# Fitting a nanobody to a cupin surface of oil and charge

How does a small protein hold a surface where greasy residues sit beside a crowd of acids, with a few positive charges mixed in? Oily patches want close, dry packing. Charged groups want partners of opposite sign, and burying one without a partner is costly. A binder here must satisfy both demands at once.

The target is a cupin domain-containing protein, annotated as an (S)-ureidoglycine aminohydrolase, from Actinomycetota. The binder is a nanobody, a single antibody domain that makes contact mostly through three loops, CDR1, CDR2 and CDR3. Every structure and every outcome below is computed, not measured in a laboratory.

Target sequence: MSTEQTVLDAEALDAGYKPFLVEGAETGELSELIGRAGVRAGVFRVQPREYPDRTPVPYLFETDEYIWVIEGEVHIESKTGQRTVLRAGDSAYFRQGSESTWTFHAPFRKFSVEIETEEAGA

Starting nanobody: EVQLVESGGGLVQAGESLRLSCAASGSTDDGFSAGWYRQPPGKQREGVAAINSNDGTDYAESVKGRFAISKANAKNTVYLQMNSLRPEDTAVYYCKVYLGKPRYWGQGTQVTVSS

Backbone model:
């Protein structure tokens, strides 16, 4: 069984990145910590790739999500047209059910904690 | 759209074992993560076990040492081995598979543990 703690050092972080798919298309990669069922946490990244990184990605939050931007920036447009830019050092919270379009400016990295809520489970 | 099918539930006596399976239809996933949840009669759904894309695992305290989660990536399948079952483990058991953004619940499989 796992211990009461897990450390994701730089080498483990790099080795752990797996494709993150949105509706079948890779939009970035996620390197996960382990956590309780209902919680997913780790570092999400978008790297410069053959295709432009600045392609808008529609996203429906299926959980509450807290983020801290580690590197780069992302431009977010809400369903109502409200625009926000998050840059390295910024933190944000997104309530389950919110919809937005995300445009990443690679290289980009954020730490995220996704938490299943009773609103999702009910 | 991915569909999840749980199987392996049934009626057993306290102290016995069951093995649940959850198969995801859809694309291959070399690093998917998954969780098992349960909903006891008249209660909220609760998390039971999780396995991440790097095979790290975590368990609810009520099942630690008795249940074991595992997966077979090539089969898009996650398993829950349930040993030393107790009447309080009676619930509908659901799996959830994380294929990136899409998160799907299966329809559930009933586990009933009689004393």
């Amino acid at each position: 069984m796992s211990t009461e703690q897990t450390v994701l050092d730089a080498e483990a972080l790099d080795a752990g990145y797996k494709p993150f798919l949105v509706e079948g298309a890779e939009t970035g990669e996620l390197s996960e910590l382990i956590g309780r069922a209902g919680v997913r946490a780790g570092v999400f990244r978008v790297q410069p790739r053959e295709y432009p990184d600045r392609t808008p990605v529609p996203y429906l939050f299926e959980t509450d999500e807290y983020i801290w931007v580690i590197e780069g920036e992302v431009h977010i447009e809400s369903k109502t047209g409200q625009r926000t830019v998050l840059r390295a050092g910024d933190s944000a919270y997104f309530r389950q059910g919110s919809e937005s379009t995300w445009t990443f400016h690679a290289p980009f990295r954020k730490f995220s904690v996704e938490i299943e809520t009773e609103e999702a489970g009910a | 759209e991915v569909q999840l099918v749980e199987s392996g539930g049934g009626l057993v006596q306290a102290g016995e074992s069951l093995r649940l399976s959850c198969a995801a239809s859809g694309s291959t996933d070399d690093g998917f993560s998954a969780g098992w949840y349960r909903q006891p009669p008249g209660k909220q759904r609760e998390g039971v076990a999780a396995i991440n894309s790097n095979d790290g695992t975590d368990y609810a305290e009520s099942v630690k040492g008795r249940f074991a989660i595992s997966k077979a990536n090539a089969k898009n399948t996650v398993y829950l081995q349930m040993n030393s079952l107790r009447p309080e483990d009676t619930a509908v058991y659901y799996c959830k598979v994380y294929l990136g953004k899409p998160r799907y619940w299966g329809q559930g499989t009933q586990v009933t543990v009689s004393s």

Residues are numbered sequentially along each chain. Each variant is compared with the baseline, the best design so far, and replaces it only when predicted to bind better.

## 1. Lys101→Arg

Lys101, in the binder's CDR3, packs on the target's Phe20, Val22, Tyr59 and Leu60, and its backbone pairs with that of Leu21. Is Lys101→Arg tolerated without loss of predicted affinity?

Yes, and predicted affinity even improves, so arginine joins the baseline. Arg101 keeps most of the packing and the Leu21 pairing, and adds a salt bridge to Glu65 and a hydrogen bond to the backbone of Leu60. It also sits near the like-charged Lys110. The likely gain is a longer side chain that serves both the oily patch and an acid.

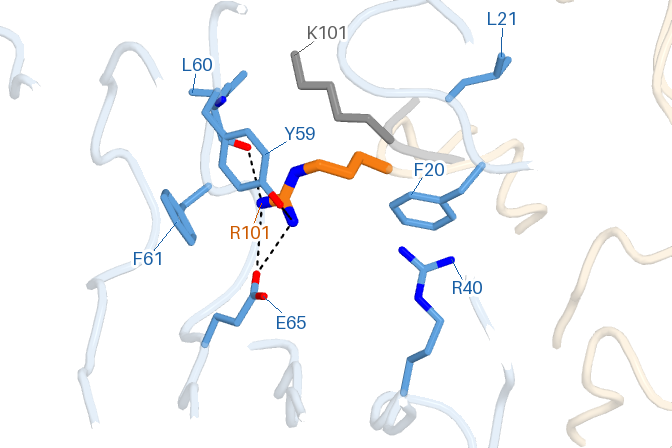
Lys101→Arg in close-up, with the old side chain gray, the new one orange and target residues, including Phe20, Tyr59 and Glu65, blue. The close-ups each come from a single predicted structure, whose polar contacts are dashed; the text counts only contacts that most of the models share.

## 2. Arg103→Asn

Further along CDR3, Arg103 forms a salt bridge with the target's Glu114, packs on Thr63 and makes a backbone hydrogen bond to Glu62, despite having Arg40 close by. Can the Arg103→Asn variant out-bind the baseline?

No, it is predicted to fall far short, and the baseline stands. Asn103 keeps only the backbone bond to Glu62. The pose shifts: Tyr37 and Asn52 of the binder lose contacts, while Ser53 gains packing on Lys18. Asparagine has no charge to offer Glu114, which probably accounts for much of the loss.

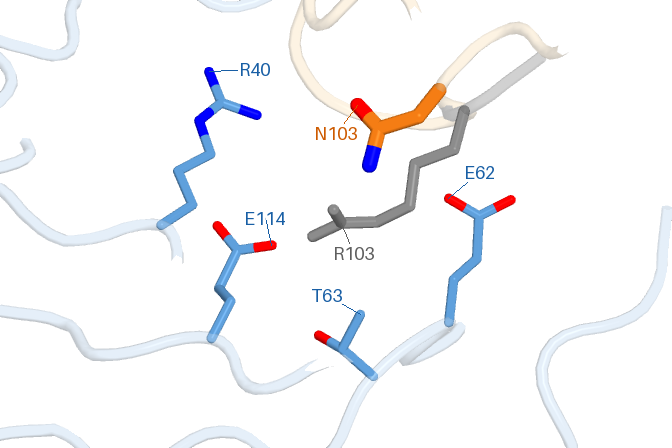
Arg103→Asn beside the target's Arg40, Glu62, Thr63 and Glu114.

## 3. Tyr98→Leu

Tyr98, also in CDR3, packs on the target's Arg40. True or false: the Tyr98→Leu variant is predicted to bind the target less tightly than the baseline does.

False; it is predicted to bind more tightly, and leucine is carried forward. Leu98 still packs on Arg40, so the listed contacts do not explain the gain. Perhaps a smaller side chain simply fits better here.

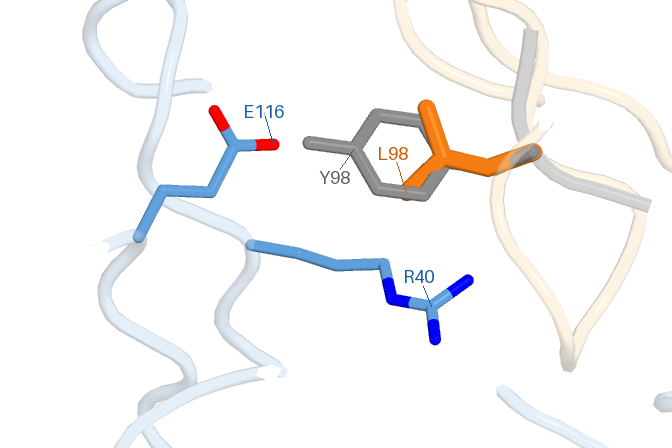
Tyr98→Leu beside the target's Arg40 and Glu116.

## 4. Arg103→Ser

In the current baseline, Arg103 forms salt bridges with the target's Glu62, Glu114 and Glu116, packs on Glu62 and Thr63, and keeps its backbone bond to Glu62. Is Arg103→Ser tolerated without loss of predicted affinity?

No, a large loss is predicted, and the baseline is unchanged. The model settles on no reliable placement for this variant, so its contacts cannot be read. Serine, like asparagine, is short and uncharged, and probably leaves the acids without their partner.

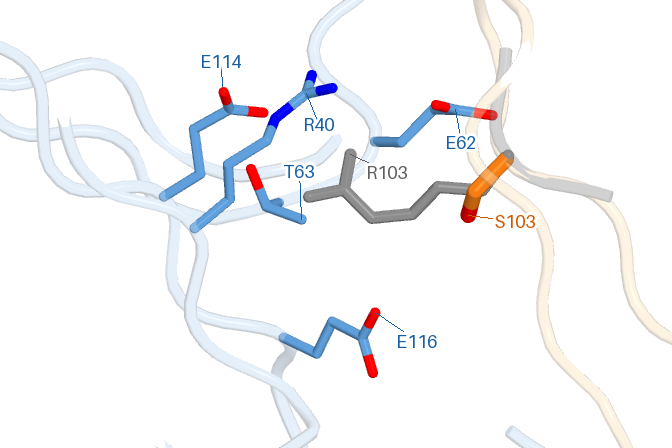
Arg103→Ser laid onto the earlier design's pose, near the target's Arg40, Glu62, Glu114 and Glu116.

## 5. Gly31→Asn

Gly31, in CDR1, has no side chain and only grazes the target's Lys18. Can the Gly31→Asn variant out-bind the baseline?

Yes, it is predicted to, and asparagine is kept. Asn31 now packs on Lys18, and nearby Asp29 gains packing on Leu21. A modest polar side chain probably suits the company of a lysine while filling space that glycine leaves empty.

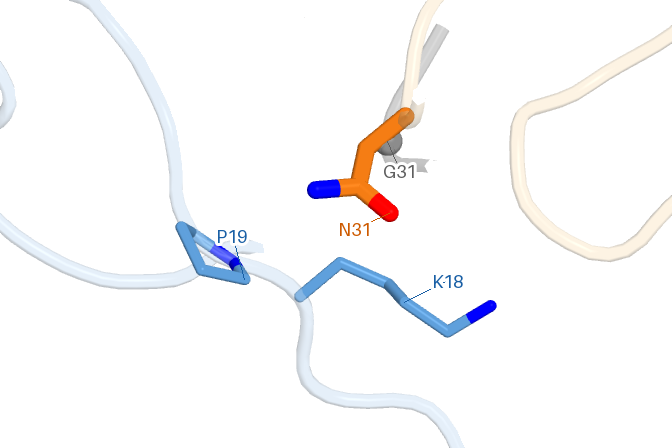
Gly31→Asn beside the target's Lys18 and Pro19.

## 6. Leu98→Tyr

This substitution restores the starting residue at position 98, now in a baseline that carries Asn31. Leu98 packs on the target's Arg40. True or false: the Leu98→Tyr variant is predicted to bind less tightly than the baseline does.

True; it is predicted to bind far less tightly, and leucine stays. Tyr98 keeps the Arg40 packing and even gains a hydrogen bond to Glu116. Elsewhere, though, Lys96 loses its packing on Glu116 and Arg103 loses its salt bridge with Glu114. The bulkier ring may disturb these neighbors.

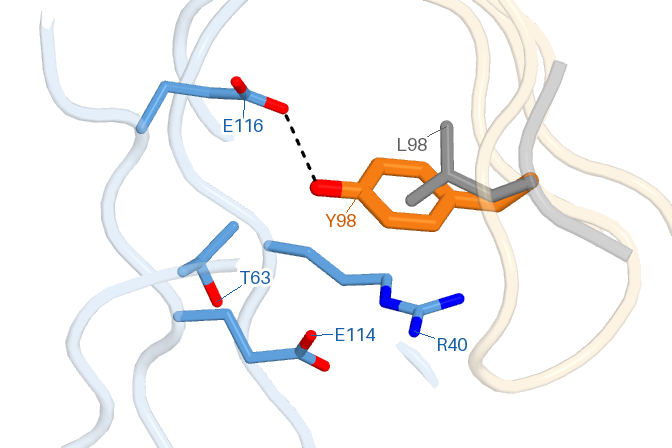
Leu98→Tyr beside the target's Arg40, Thr63, Glu114 and Glu116.

## 7. Arg103→Ser, on a new baseline

The same substitution returns, this time with Asn31 in place. Arg103 bridges the target's Glu114 and Glu116, packs on Glu62 and Thr63, and bonds to Glu62 through its backbone. Is Arg103→Ser now tolerated without loss of predicted affinity?

No, the predicted loss is again large, and arginine remains. Once more the modelled complex is too uncertain to interpret. The missing positive charge is still the simplest explanation.

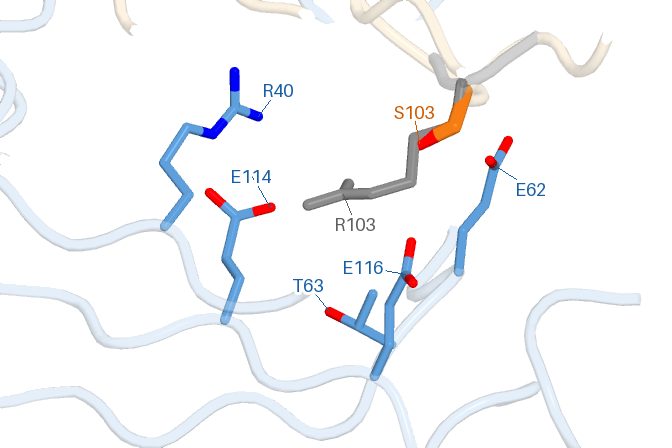
Arg103→Ser, with Asn31 present, laid onto the earlier design's pose near the target's Arg40, Glu62, Glu114 and Glu116.

## 8. Asp58→Thr

In CDR2, Asp58 packs on the target's Ile34, Gly35 and Arg36. Can the Asp58→Thr variant out-bind the baseline?

No, it is predicted to fall far short, and aspartate stays. Thr58 packs on Gly35, Arg36 and Ala37 and bonds to the backbone of Gly35, but Tyr37 and Asn52 lose contacts. Threonine lacks the negative charge that probably suits a site next to Arg36.

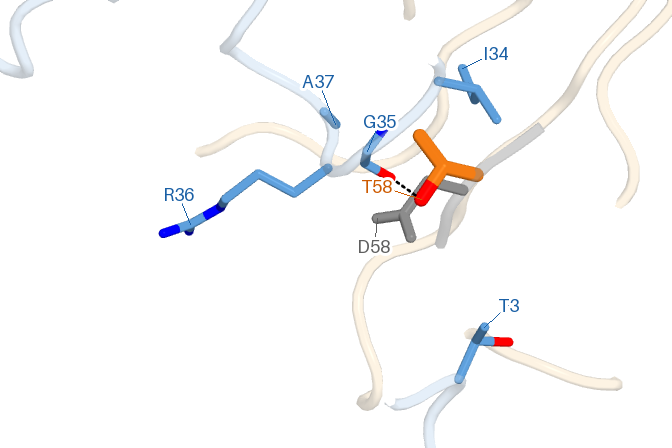
Asp58→Thr beside the target's Ile34, Gly35, Arg36 and Ala37.

## 9. Asn31→Ser with Asn52→Arg

Two substitutions arrive together. Asn31 packs on the target's Lys18; Asn52, in CDR2, packs on Glu32 and bonds to the backbone of Leu33. True or false: the double variant is predicted to bind less tightly than the baseline does.

True; it is predicted to bind far less tightly, so both asparagines remain. No dependable pose emerges, and the pair cannot be separated, so neither change can be blamed alone.

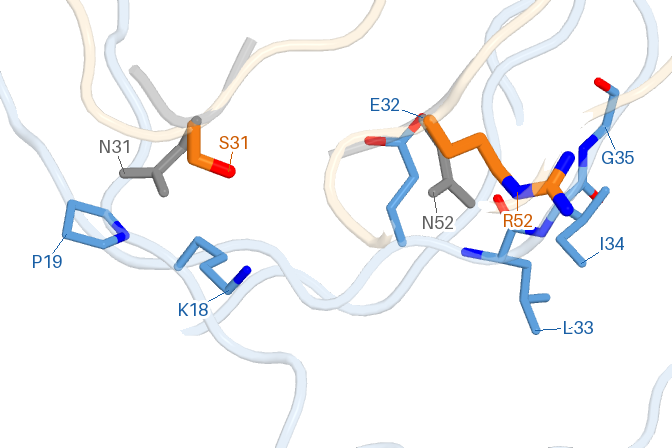
Asn31→Ser and Asn52→Arg laid onto the earlier design's pose, near the target's Lys18, Glu32 and Leu33.

## 10. Asp58→Ser

Asp58 still packs on the target's Ile34, Gly35 and Arg36. Serine is smaller and neutral, though still polar. Is Asp58→Ser tolerated without loss of predicted affinity?

No, a large loss is predicted, and the baseline holds. The variant has no trustworthy pose. Like threonine, serine removes the negative charge near Arg36, which may matter more than polarity alone.

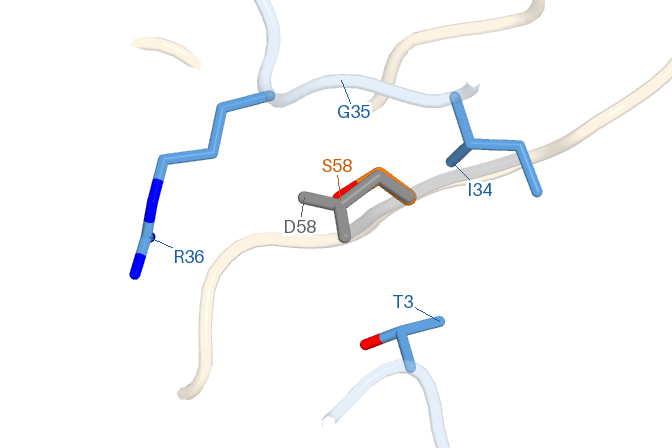
Asp58→Ser laid onto the earlier design's pose, near the target's Ile34, Gly35 and Arg36.

## 11. Gly100→Val

Gly100, in CDR3, makes a backbone hydrogen bond to the target's Arg40. Can the Gly100→Val variant out-bind the baseline?

No, it is predicted to fall far short, and glycine stays. The model finds no convincing arrangement. Valine adds bulk where there was none, and the loop probably has little room for it.

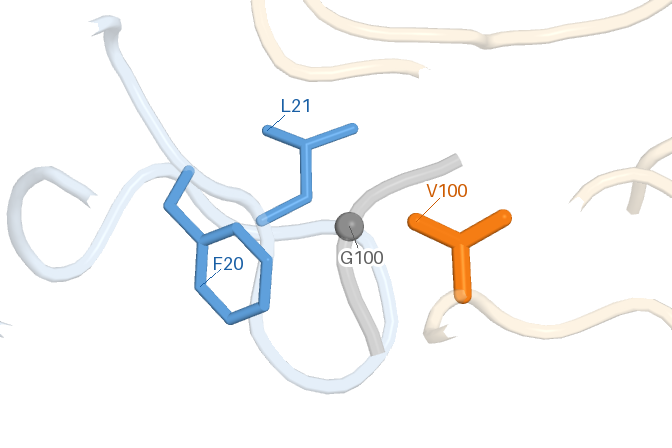
Gly100→Val laid onto the earlier design's pose, near the target's Phe20 and Leu21.

## 12. Tyr59→His with Pro102→Ser

Another pair: the binder's own Tyr59, in CDR2, has no lasting contact with the target, while Pro102, in CDR3, packs on the target's Glu23. True or false: the double variant is predicted to bind less tightly than the baseline does.

False; it is predicted to bind more tightly, and both substitutions are carried forward. Yet His59 gains no steady contact, and Ser102 merely comes near Glu62. The contacts do not explain the improvement, nor can it be assigned to either change.

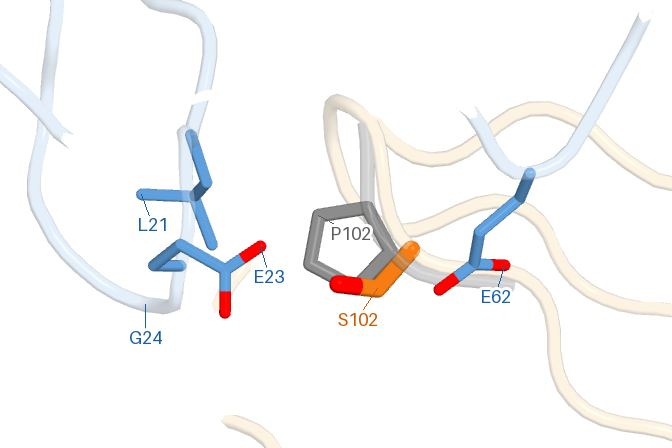
The Pro102→Ser site in the double variant, beside the target's Leu21, Glu23 and Glu62.

## 13. Ser33→Gly with Ser53→Tyr

Both serines address the target's Glu32: Ser33, in CDR1, through a side-chain hydrogen bond, and Ser53, in CDR2, through both side chain and backbone. Is this pair of substitutions tolerated without loss of predicted affinity?

No, a large loss is predicted, and both serines stay. Gly33 touches nothing steadily, and Tyr53 keeps only the backbone bond. Asn31 loses Lys18, and Arg101 loses its bonds to Leu21 and Leu60. Fewer polar partners for Glu32 may contribute, but the two changes cannot be untangled.

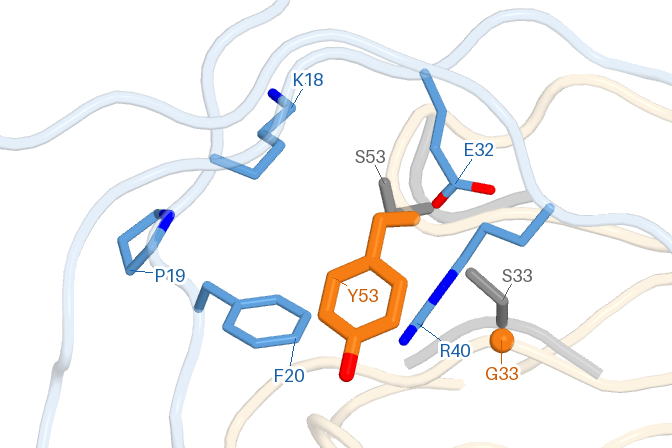
Ser33→Gly and Ser53→Tyr beside the target's Lys18, Phe20, Glu32 and Arg40.

## 14. Asn31→Ile

Asn31 packs on the target's Lys18. Isoleucine is bulkier and wholly nonpolar. Can the Asn31→Ile variant out-bind the baseline?

No, it is predicted to fall far short, and asparagine is retained. The variant cannot be placed with confidence. A greasy side chain is probably a poor companion for a charged lysine.

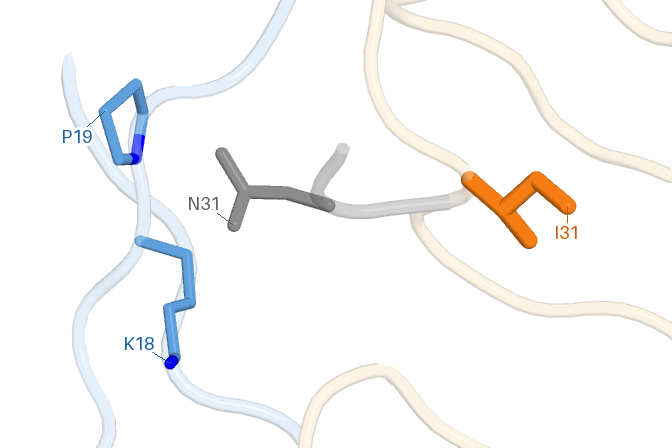
Asn31→Ile laid onto the earlier design's pose, near the target's Lys18 and Pro19.

## 15. Leu98→Asn with Gly100→Ile

Leu98 packs on the target's Arg40, and Gly100 bonds to the same residue through its backbone. True or false: the variant with both substitutions is predicted to bind less tightly than the baseline does.

True; it is predicted to bind far less tightly, and the baseline is unchanged. Asn98 makes only fleeting contacts. Ile100 keeps the backbone bond and packs on Phe20, but Arg101 loses Phe20, Val22 and its Leu21 pairing. Added bulk at position 100 may displace Arg101, though the pairing of edits leaves this unsettled.

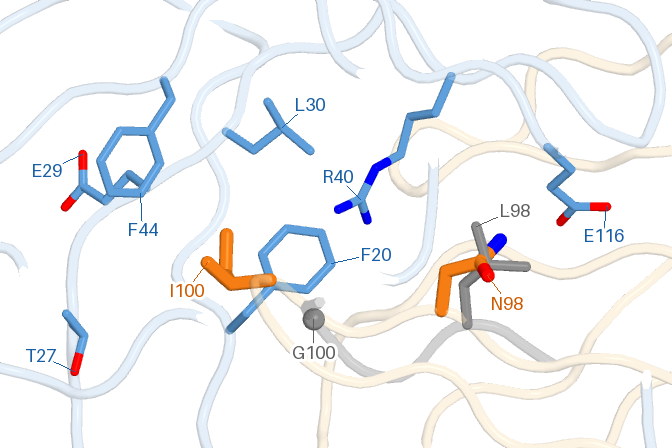
Leu98→Asn and Gly100→Ile beside the target's Phe20, Arg40 and Glu116.

## 16. Leu99→Met

Leu99, in CDR3, only brushes the target's Leu21. Is Leu99→Met tolerated without loss of predicted affinity?

Yes, it is tolerated, with predicted affinity about unchanged; lacking a gain, it is not carried forward. Met99 brushes Leu21 just as lightly. One nonpolar side chain replaces another, at a position that contributes little direct contact.

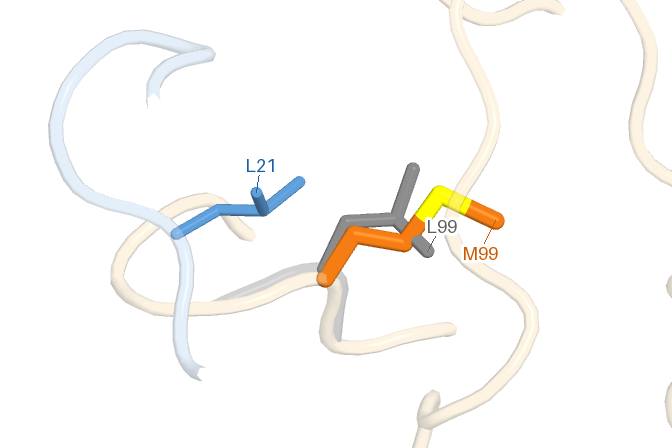
Leu99→Met beside the target's Leu21.

## 17. Asp58→Gly

Asp58 now packs on the target's Gly35 and Arg36. Glycine removes the side chain altogether. Can the Asp58→Gly variant out-bind the baseline?

No, it is predicted to fall far short, and aspartate stays. No clear pose results. Both the packing and the negative charge go, which probably leaves Arg36 poorly matched.

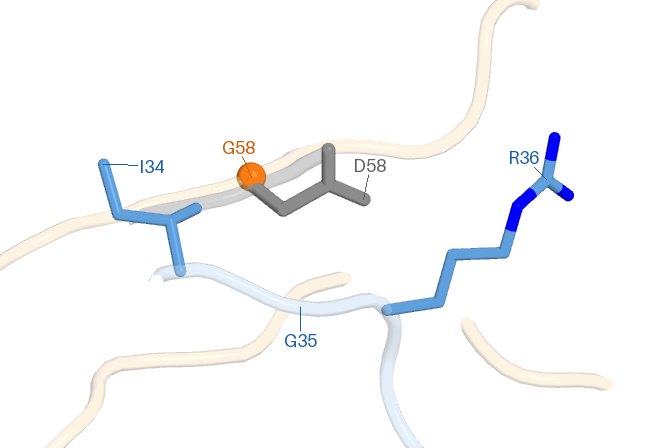
Asp58→Gly laid onto the earlier design's pose, near the target's Ile34, Gly35 and Arg36.

## 18. Ser33→Phe

Ser33 makes a hydrogen bond to the target's Glu32. True or false: the Ser33→Phe variant is predicted to bind less tightly than the baseline does.

True; it is predicted to bind far less tightly, and serine remains. Phe33 packs on Arg40 instead, and Asn52 gains packing on Ile34, but Arg103 loses its backbone bond to Glu62. The large nonpolar ring cannot replace serine's hydrogen bond to an acid, a likely part of the loss.

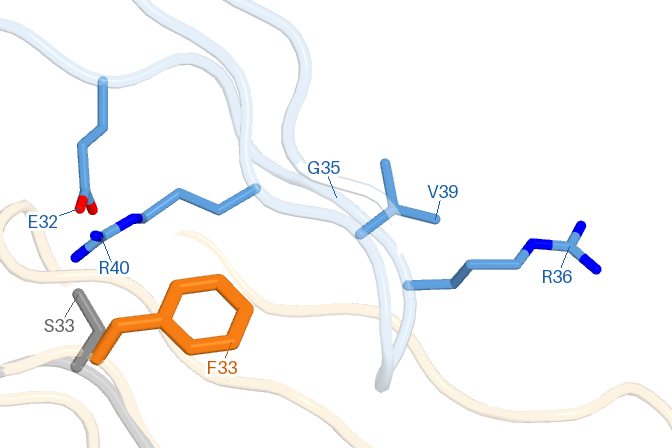
Ser33→Phe beside the target's Glu32, Arg36 and Arg40.

## 19. Asp58→Leu

Asp58 packs on the target's Gly35 and Arg36. Leucine is larger but uncharged. Is Asp58→Leu tolerated without loss of predicted affinity?

No, predicted affinity is plainly lost, and aspartate stays. Leu58 packs on more residues, namely Met1, Ser2, Thr3, Ile34 and Arg36, and Ala60 gains Met1. Yet Tyr37 loses Ala37 and its hydrogen bonds to Gly38 and Glu116. Extra greasy contact apparently does not make up for those losses and the missing charge.

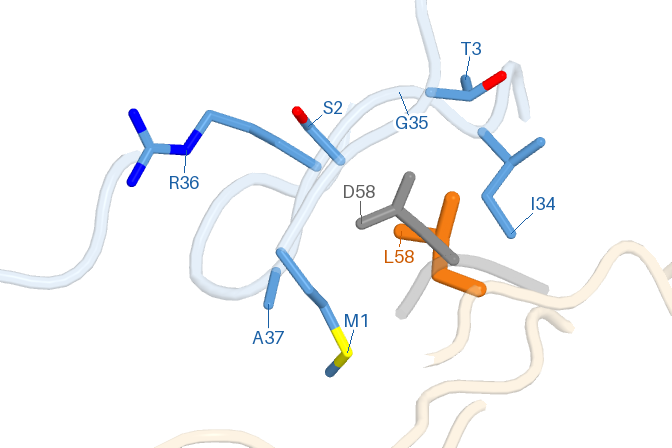
Asp58→Leu beside the target's Met1, Thr3, Ile34 and Arg36.

## The best design

The overall best is the baseline left by the Tyr59→His and Pro102→Ser pair. It also carries Asn31, Leu98 and Arg101, and is predicted to bind far better than the starting nanobody.

Final nanobody: EVQLVESGGGLVQAGESLRLSCAASGSTDDNFSAGWYRQPPGKQREGVAAINSNDGTDHAESVKGRFAISKANAKNTVYLQMNSLRPEDTAVYYCKVLLGRSRYWGQGTQVTVSS

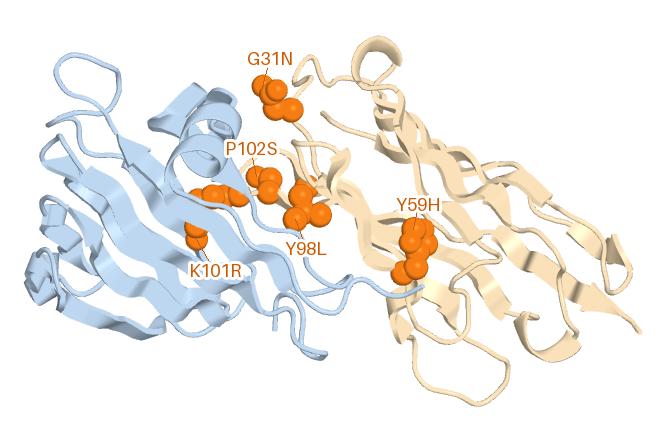
The whole final complex, target pale blue and binder pale orange, with side chains that differ from the start shown as orange spheres.

## What this target wants from a binder

The predictions favor a CDR3 that handles oil and charge together. Position 101 wants a long, positively charged side chain: arginine improves on lysine, lying over Phe20, Val22 and Tyr59 while reaching Glu65. Position 103 wants arginine for Glu114 and Glu116; the short, neutral replacements asparagine and serine both fare far worse.

Between these acids and the oily patch, size matters. Leucine is favored over tyrosine at 98, and glycine at 100, where valine fails alone and isoleucine fails alongside another change. Position 99 accepts leucine or methionine equally.

In CDR2, keep aspartate at 58, beside Arg36: threonine, serine, glycine and leucine all lose. In CDR1, asparagine at 31 suits Lys18 better than glycine or isoleucine, while serine there was tried only with a second change. Serine at 33 suits Glu32, and phenylalanine does not replace it. The roles of Asn52 and Ser53 are less certain, since each was changed only in a pair, as is the separate worth of His59 and Ser102.

Above all, avoid removing a charge that faces an opposite one, adding bulk to tight spots in CDR3, or counting contacts gained without checking which were lost.